A site built from leucines and isoleucines, rimmed by charged and polar residues, poses a chemical problem: a binder must cover the oily side chains without stranding polar groups away from water. Here that site lies on the strands and neighboring loops of a JAB domain-containing protein from Paracoccaceae, and the binder is a nanobody.

The target sequence, possibly one domain of the protein: MAHRETEQFRILFLDRKNVLIADEEQSKGTVDHVPVYPREVVKQALELNASALILVHNHPSGDPTPSEADITITHQIAHALTVMGITLHDHLIIGKSRELSFRAEGLI

The starting nanobody: QVQLVESGGGLVQPGRSLRLSCAASGYTGSIVNMAWYRQAPGKQRELVASILIIGITEYADSVKGRFTISRDNGKNTVYLQMNSLKPEDTAVYYCNVRFSDYWGQGTQVTVSS

In silico complex, binder last:
């Protein structure tokens, strides 16, 4: 997963026991950009009856530091999910030699 | 009923290795995020390592390069290989389904001469 040529965005959908019910790769982006739409994330979560989600994506640069766009989209998704009673557990950014957790960094 | 059972703890000399195992039962599918935490006397419980079902791992800075987390998805079993153990690694180590109330009973690891 690390060192992908482009950004790839995955969503792990979980039930109440944190068991994986779906693992969905979203649309592939180009350099430093993946078009992720909060309404589509919420739609998928509701259709699957998911209780929680984990977001995962890579940075082609190998640096897992979140961009402003990463922070903004994560916040939008988290807010929308909270309104629907669904938990965003974390957003993990995959770099070359390490990963970054939004929750560990206090970003969500 | 979900049960997490740790094993592999013990008393070892500094510089030696231990391998911890945690078997989860009572699940009908694969657990997404499994983790090891530890709690030393007088300290708060801290994350040691976690592993996602897709193989992505996270480590505390204090154990990077020495500890390796791995999993057997077919058995909902997680392992912690602890190399180059130091006295400061002494703690009760707990297995956890991350972001849940499911915890194991803990296994004692003691590193001393």
């Amino acid at each position: 997963m690390a060192h992908r040529e482009t950004e790839q965005f995955r969503i792990l959908f979980l039930d109440r026991k944190n068991v994986l019910i779906a693992d969905e790769e979203q649309s592939k982006g180009t350099v430093d950009h993946v078009p992720v739409y909060p309404r589509e994330v919420v739609k998928q979560a509701l259709e699957l009856n998911a209780s929680a989600l984990i977001l995962v994506h890579n940075h082609p640069s190998g640096d897992p530091t979140p961009s402003e766009a990463d922070i903004t989209i994560t916040h939008q998704i988290a807010h929308a999910l909270t309104v629907m009673g669904i938990t965003l557990h974390d957003h993990l950014i995959i770099g070359k030699s390490r990963e970054l957790s939004f929750r560990a960094e206090g970003l969500i | 009923q979900v049960q997490l059972v740790e094993s592999g703890g013990g008393l070892v000399q500094p510089g030696r290795s231990l391998r911890l195992s945690c078997a989860a039962s009572g699940y009908t599918g694969s657990i997404v995020n499994m983790a090891w935490y530890r709690q030393a006397p007088g300290k708060q419980r801290e994350l040691v390592a976690s592993i996602l079902i897709i193989g992505i791992t996270e480590y505390a800075d204090s154990v990077k390069g020495r500890f390796t987390i791995s999993r057997d998805n077919g058995k909902n079993t997680v392992y912690l290989q602890m190399n180059s153990l130091k006295p400061e690694d002494t703690a009760v180590y707990y297995c956890n389904v991350r972001f849940s109330d499911y915890w194991g009973q803990g296994t004692q690891v003691t590193v001393s001469s």

All structures are predicted, and every change in binding is a model's assessment of them, not a measurement. Numbering is sequential along each chain, with no antibody scheme. Each step mutates the parent, the best design so far. Mutations are always in the nanobody, whose binding loops are CDR1, CDR2 and CDR3.

## Step 1: position 26

What does Gly26→Gln do in CDR1?

Prediction: It is expected to reduce affinity. Gly26 only grazes the target's Lys17, and the variant cannot be placed reliably. So slight a contact explains little, though the loop may need glycine's backbone freedom.

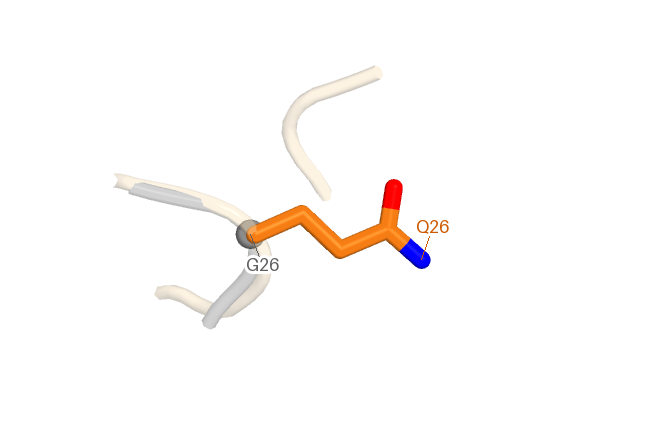
Gly26→Gln, with no target residue near enough to draw; close-ups show old side chains in gray, new ones in orange and target residues in blue. Each close-up shows one of several predicted models, with close polar atoms joined by dashes; the text goes by what most predictions agree on, which may be fewer bonds.

## Step 2: positions 27 and 52

How do Tyr27→Arg in CDR1 and Leu52→Ala in CDR2 fare together?

Prediction: The calculation disfavors the pair. Tyr27 rests against the target's Lys17 and Val19 and hydrogen-bonds to the Lys17 backbone, while Leu52 meets the target's Leu92. The variant's pose is uncertain; losing either the ring or leucine's reach could be responsible.

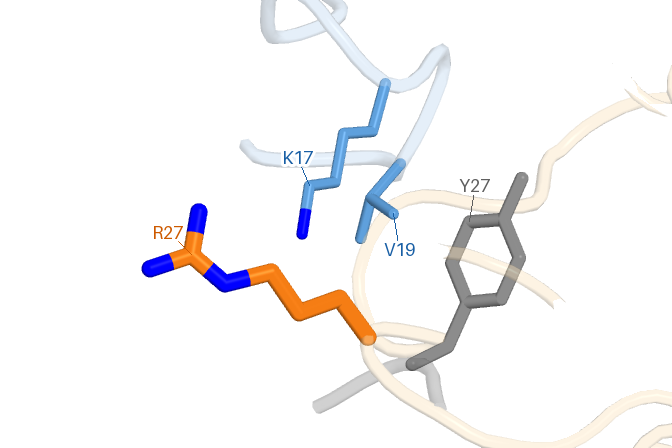
Tyr27→Arg near the target's Lys17 and Val19, with the variant overlaid on the parent's pose.

## Step 3: position 27

What happens with Tyr27→Arg alone?

Prediction: The variant is expected to be a weaker binder, so this mutation is a liability even with Leu52 intact. No dependable pose emerges. Arginine plausibly suits the spot poorly because it replaces a flat packing surface with a positive charge beside the target's Lys17.

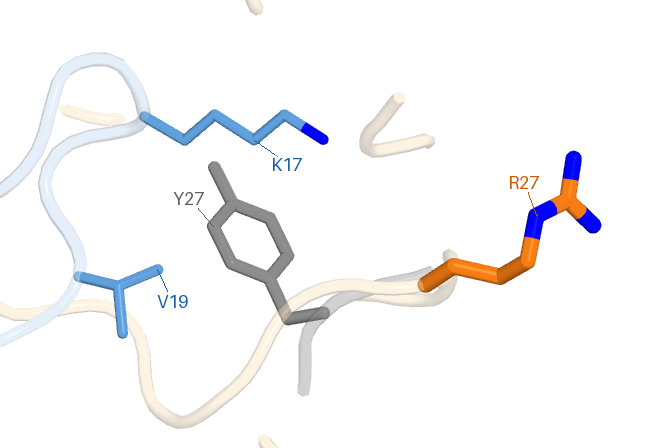
Tyr27→Arg beside the target's Lys17 and Val19.

## Step 4: positions 52 and 53

How does CDR2 respond to Leu52→Tyr with Ile53→Gln?

Prediction: This combination is computed to be unfavorable. In the parent, Leu52 and Ile53 lie against the target's Leu92 and Leu20, respectively. The new contacts are unresolved, but a bulky ring or a polar amide could each spoil such aliphatic packing.

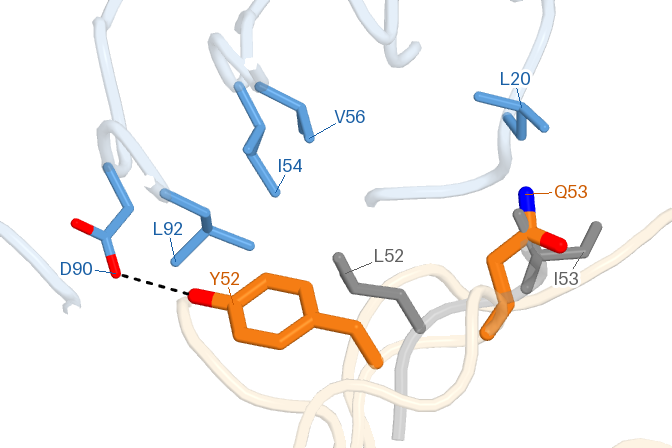
Leu52→Tyr and Ile53→Gln with the target's Leu20, Ile54, Val56, Asp90 and Leu92.

## Step 5: positions 32 and 54

What follows from Val32→Ile in CDR1 plus Ile54→Thr in CDR2?

Prediction: The variant is inferior by the score, and its placement is doubtful. Val32 nestles against the target's Leu14 and Leu20 and forms a backbone-to-backbone hydrogen bond with Asn18. The nanobody's Ile54 only skims the target's Arg10, Asp23 and Val56. Crowding at 32 or lost hydrophobic surface at 54 might account for the result.

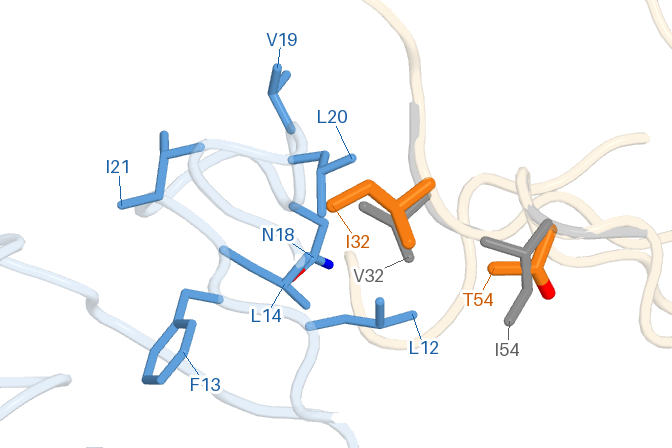
Val32→Ile and Ile54→Thr overlaid on the parent's pose, near target residues including Leu12, Leu14, Asn18 and Leu20.

## Step 6: positions 97 and 99

What is the effect of Val97→Thr and Phe99→His in CDR3?

Prediction: Together they are expected to reduce affinity. Val97 brushes the target's Lys17 and Asn18, while Phe99 leans on the target's His89 and makes a backbone hydrogen bond to Asn18. Both replacements keep a similar shape but add polarity, which may make burial costlier. The model finds no convincing pose to test that idea.

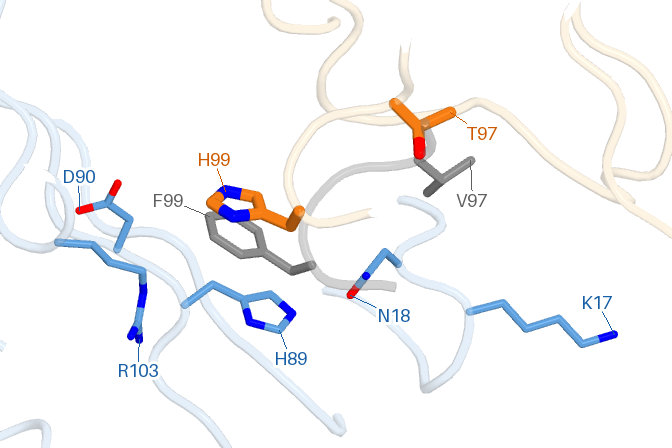
Phe99→His and Val97→Thr with the target's Lys17, Asn18, His89, Asp90 and Arg103.

## Step 7: positions 30 and 32

How does CDR1 take Ser30→Val with Val32→Ile?

Prediction: The pair is disfavored by the calculation. The backbones of Ser30 and Val32 bond to those of the target's Leu20 and Asn18. Side-chain swaps keep the bonding atoms, but extra bulk could push them out of alignment. With the pose unsettled, this remains an inference.

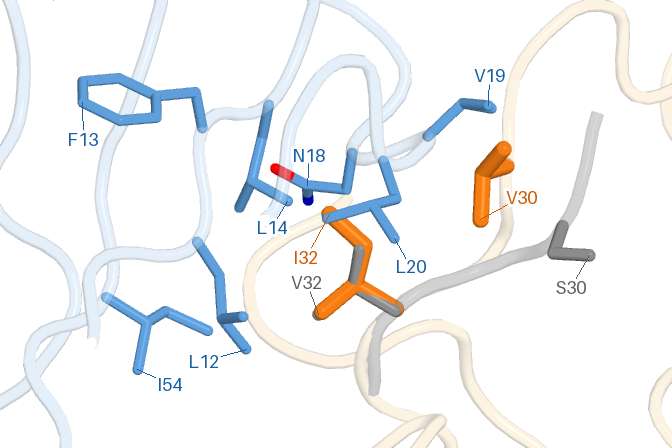
Val32→Ile and Ser30→Val superimposed on the parent's pose, near target residues including Leu14, Asn18 and Leu20.

## Step 8: position 29

What does Gly29→Val do in CDR1?

Prediction: A weaker binder is expected. Gly29 makes only glancing contact with the target's Val19, and the variant has no trustworthy pose. Valine's branched side chain restricts the backbone and may distort the loop just before Ser30.

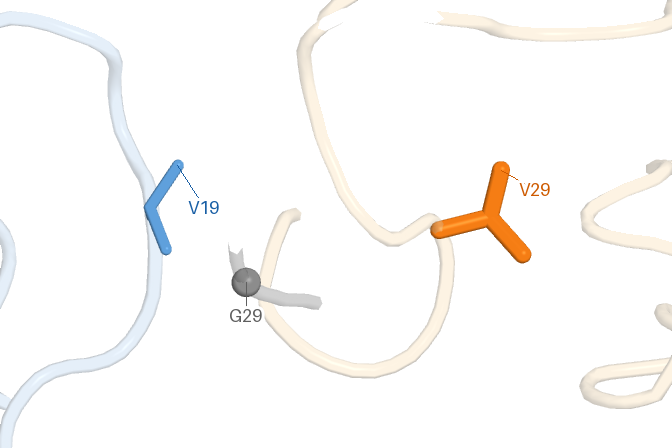
Gly29→Val near the target's Val19, shown on the parent's pose.

## Step 9: position 102

How does Tyr102→Val in CDR3 compare with the parent?

Prediction: It is computed to be about neutral, and the parent stays. Tyr102 just reaches the target's Lys17, whereas valine makes no lasting contact. The hydrogen bonds from the nanobody's Tyr27 and Arg98 to the target's Lys17 and Asn18 also disappear, suggesting that they contribute little.

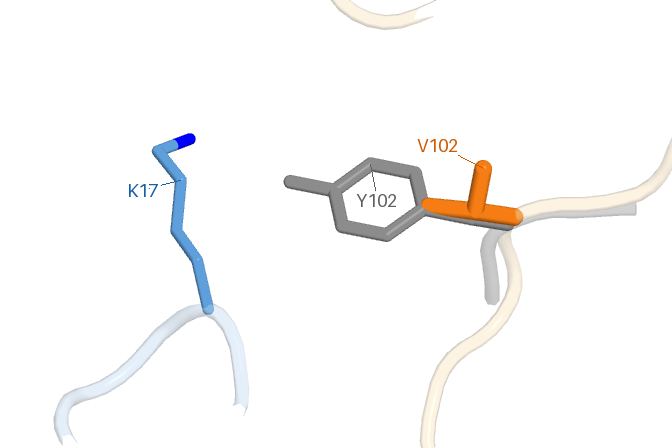
Tyr102→Val beside the target's Lys17.

## Step 10: position 32

What comes of Val32→Leu in CDR1?

Prediction: This mutation is expected to reduce affinity. Valine's fit against the target's Leu14 and Leu20 gives way to an ill-defined pose. Leucine is also hydrophobic, so size or shape is the likelier problem, a reading consistent with both earlier isoleucine variants.

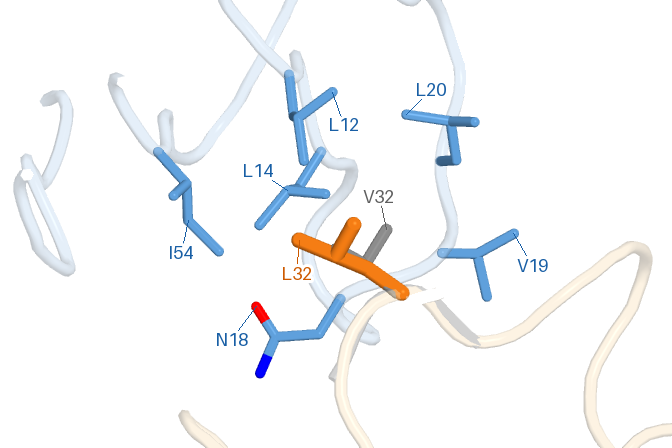
Val32→Leu laid over the parent's pose, near target residues including Leu14, Asn18 and Leu20.

## Step 11: positions 30 and 53

How do Ser30→Leu in CDR1 and Ile53→Trp in CDR2 perform?

Prediction: They are inferior to the parent by the score. Both original residues engage the target's Leu20, Ser30 through its backbone and Ile53 through packing. Enlarging both may overcrowd that spot, but the variant cannot be positioned with confidence and neither mutation is tested alone.

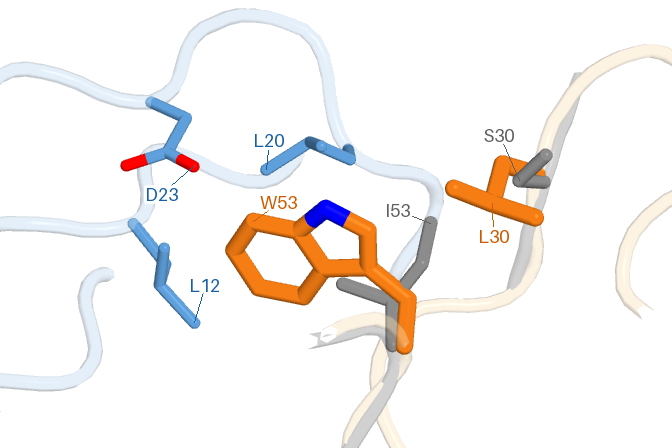
Ile53→Trp and Ser30→Leu overlaid on the parent's pose, with the target's Leu12, Leu20 and Asp23.

## Step 12: positions 56 and 100

What results from Ile56→Val in CDR2 with Ser100→Tyr in CDR3?

Prediction: The outcome is computed to be unfavorable. The nanobody's Ile56 lies against the target's Ile94 and Glu99, and Ser100 sits at the edge of the target's Asn18. Valine may fall short, or tyrosine may lack room; the uncertain pose cannot distinguish these.

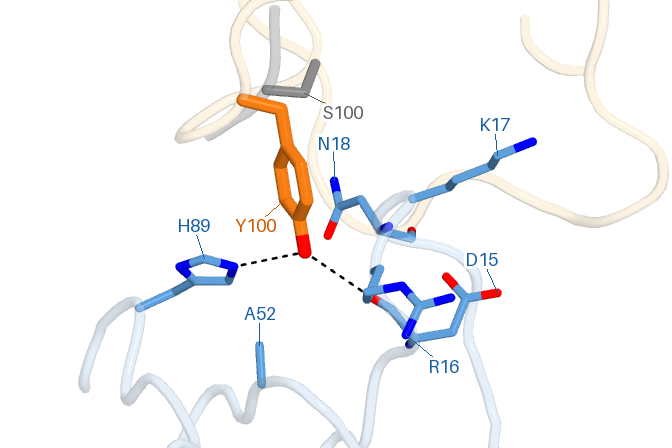
Ser100→Tyr near target residues including Arg16, Lys17, Asn18 and His89.

## Step 13: positions 31 and 98

What do Ile31→Gln in CDR1 and Arg98→Asn in CDR3 do?

Prediction: The variant is expected to be a weaker binder, with no clear pose. Ile31 lightly touches the target's Asn18, and Arg98 makes a backbone hydrogen bond to it. These contacts do not explain the result, since that bond seems dispensable in step 9.

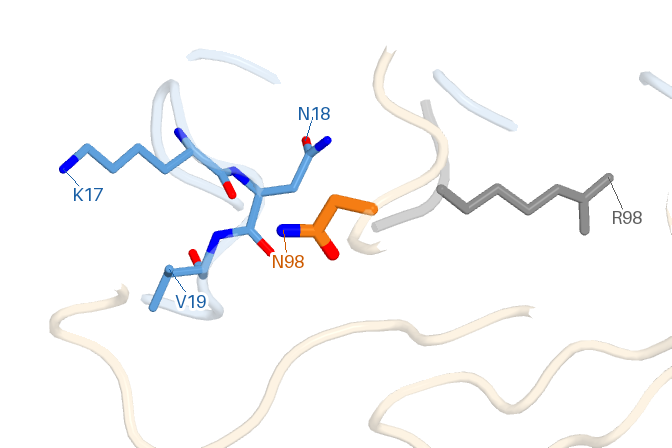
Arg98→Asn superimposed on the parent's pose, with the target's Lys17, Asn18 and Val19.

## Step 14: positions 30 and 57

How do Ser30→Glu in CDR1 and Thr57→Arg in CDR2 compare with the parent?

Prediction: They are expected to enhance affinity greatly, and this variant becomes the parent. Glu30 keeps the backbone bond to the target's Leu20, while Arg57, like threonine, only grazes the target's Glu99. The nanobody's Ile54 gains packing on the target's Leu12, and Tyr27 loses its hydrogen bond to the target's Lys17. Arginine may complement the nearby negative charge, but the contacts hardly explain so large a gain, and neither mutation is isolated.

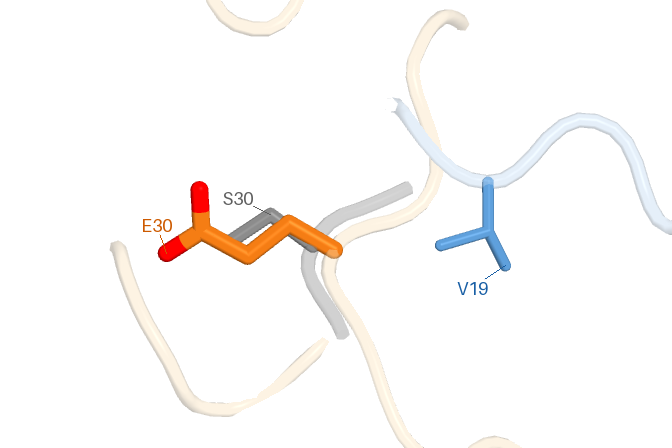
Ser30→Glu beside the target's Val19.

## Step 15: positions 30 and 33

What happens when CDR1 receives Glu30→Ser and Asn33→Asp?

Prediction: The calculation favors the pair, and both are carried forward. The restored Ser30 keeps the backbone bond to the target's Leu20, and neither residue at 33 touches the target consistently. Val32 trades its packing on the target's Leu20 for the target's Asn18 and Ile54, so the benefit may come indirectly from a reseated loop. Glu30 is evidently not essential, which hints that Arg57 matters in step 14.

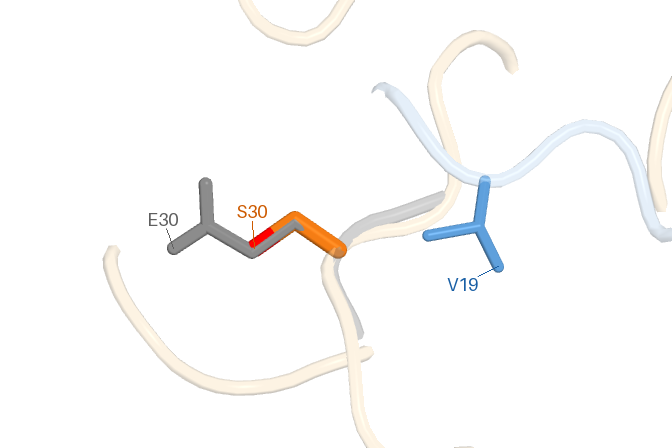
Glu30→Ser beside the target's Val19.

## Step 16: positions 32 and 52

How do Val32→Ile in CDR1 and Leu52→Phe in CDR2 fare?

Prediction: The variant is expected to be a much weaker binder and has no reliable pose. Val32 now sits among the target's Leu12, Leu14, Asn18 and Ile54, while Leu52 still meets the target's Leu92. Either enlargement could overfill a close fit, though the blame cannot be divided.

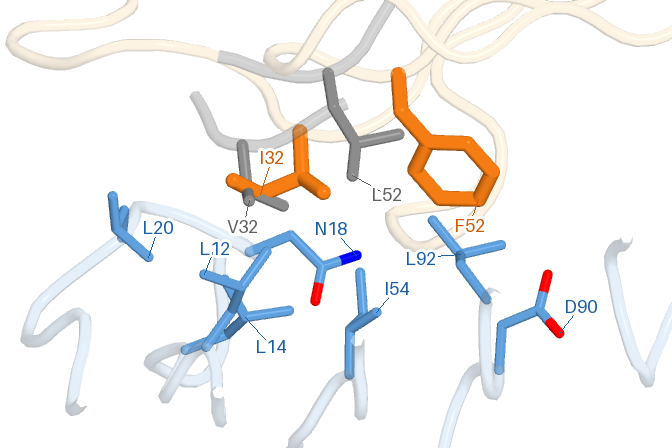
Val32→Ile and Leu52→Phe near target residues including Leu12, Leu14, Ile54 and Leu92.

## Step 17: position 58

What does Glu58→Arg do in CDR2?

Prediction: It is superior by the score and joins the parent. Glu58 merely skirts the target's Glu99, Ser101 and Ala104, whereas Arg58 packs against Glu99. Reversing the charge probably turns repulsion into attraction, although the modelled contact is packing and no salt bridge appears.

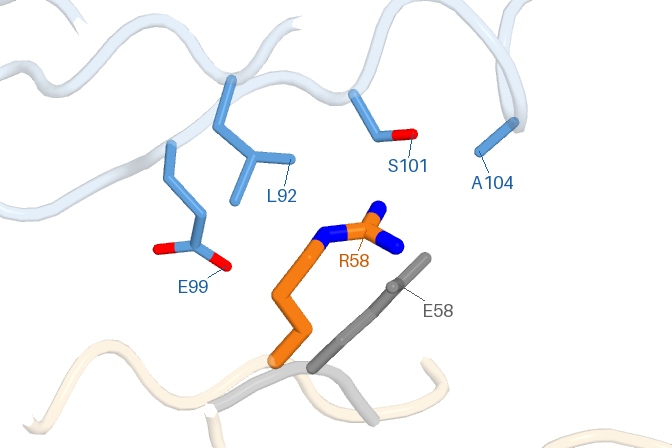
Glu58→Arg with the target's Leu92, Glu99, Ser101 and Ala104.

## Step 18: position 27

What is the effect of Tyr27→Arg on the current parent?

Prediction: It is computed to be strongly unfavorable and is not kept. Tyrosine's packing on the target's Lys17 and Val19 is lost, and arginine's positive charge sits close to that of Lys17, supporting the inference in step 3. Val32 also returns to the target's Leu20 and loses its packing on the target's Asn18 and Ile54.

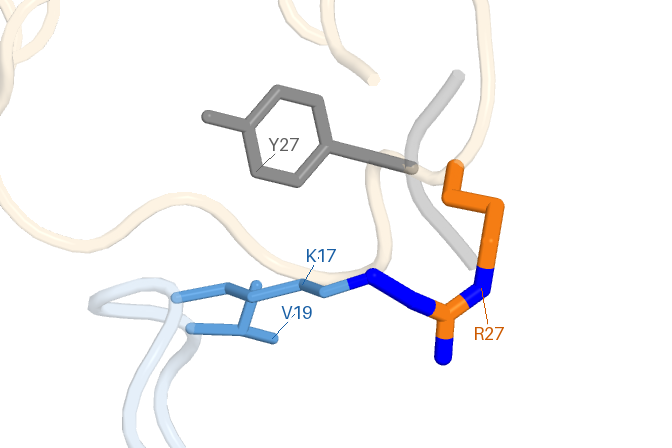
Tyr27→Arg next to the target's Lys17 and Val19.

## The resulting design

The best design is that of step 17, carrying Asn33→Asp, Thr57→Arg and Glu58→Arg. It is expected to be a much stronger binder than the start, with moderate confidence in its modelled interface.

Its sequence: QVQLVESGGGLVQPGRSLRLSCAASGYTGSIVDMAWYRQAPGKQRELVASILIIGIRRYADSVKGRFTISRDNGKNTVYLQMNSLKPEDTAVYYCNVRFSDYWGQGTQVTVSS

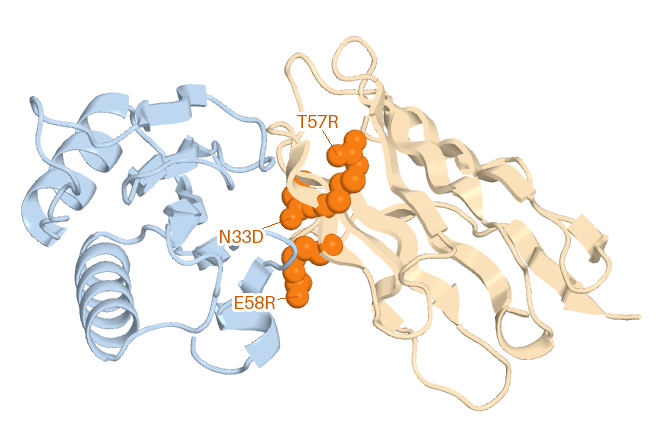
The whole final complex, with the target in pale blue, the nanobody in pale orange and side chains that differ from the start as orange spheres.

## What the target wants

The predictions favor a closely fitted hydrophobic center. In CDR1, compact Val32 sits among the target's Leu12, Leu14 and Ile54, while the backbones of Ser30 and Val32 bond to the target's Leu20 and Asn18. Tyr27 supplies an uncharged ring against the target's Lys17 and Val19.

In CDR2, the calculation favors keeping aliphatic side chains: Leu52 on the target's Leu92, Ile53 on its Leu20, Ile54 on its Arg10, Leu12 and Val56, and Ile56 on its Ile94. In CDR3, Phe99 covers the target's His89 and Arg103. These positions are varied only in pairs, so their individual needs are less certain.

At the rim, the predictions favor positive charge near the target's Glu99, most clearly Arg58 and possibly Arg57. Asp33 accompanies a gain without steady contact of its own. The changes to avoid, by the same calculation, are arginine at 27 beside the target's Lys17, larger side chains at 32, and glutamine or valine in place of Gly26 or Gly29, respectively.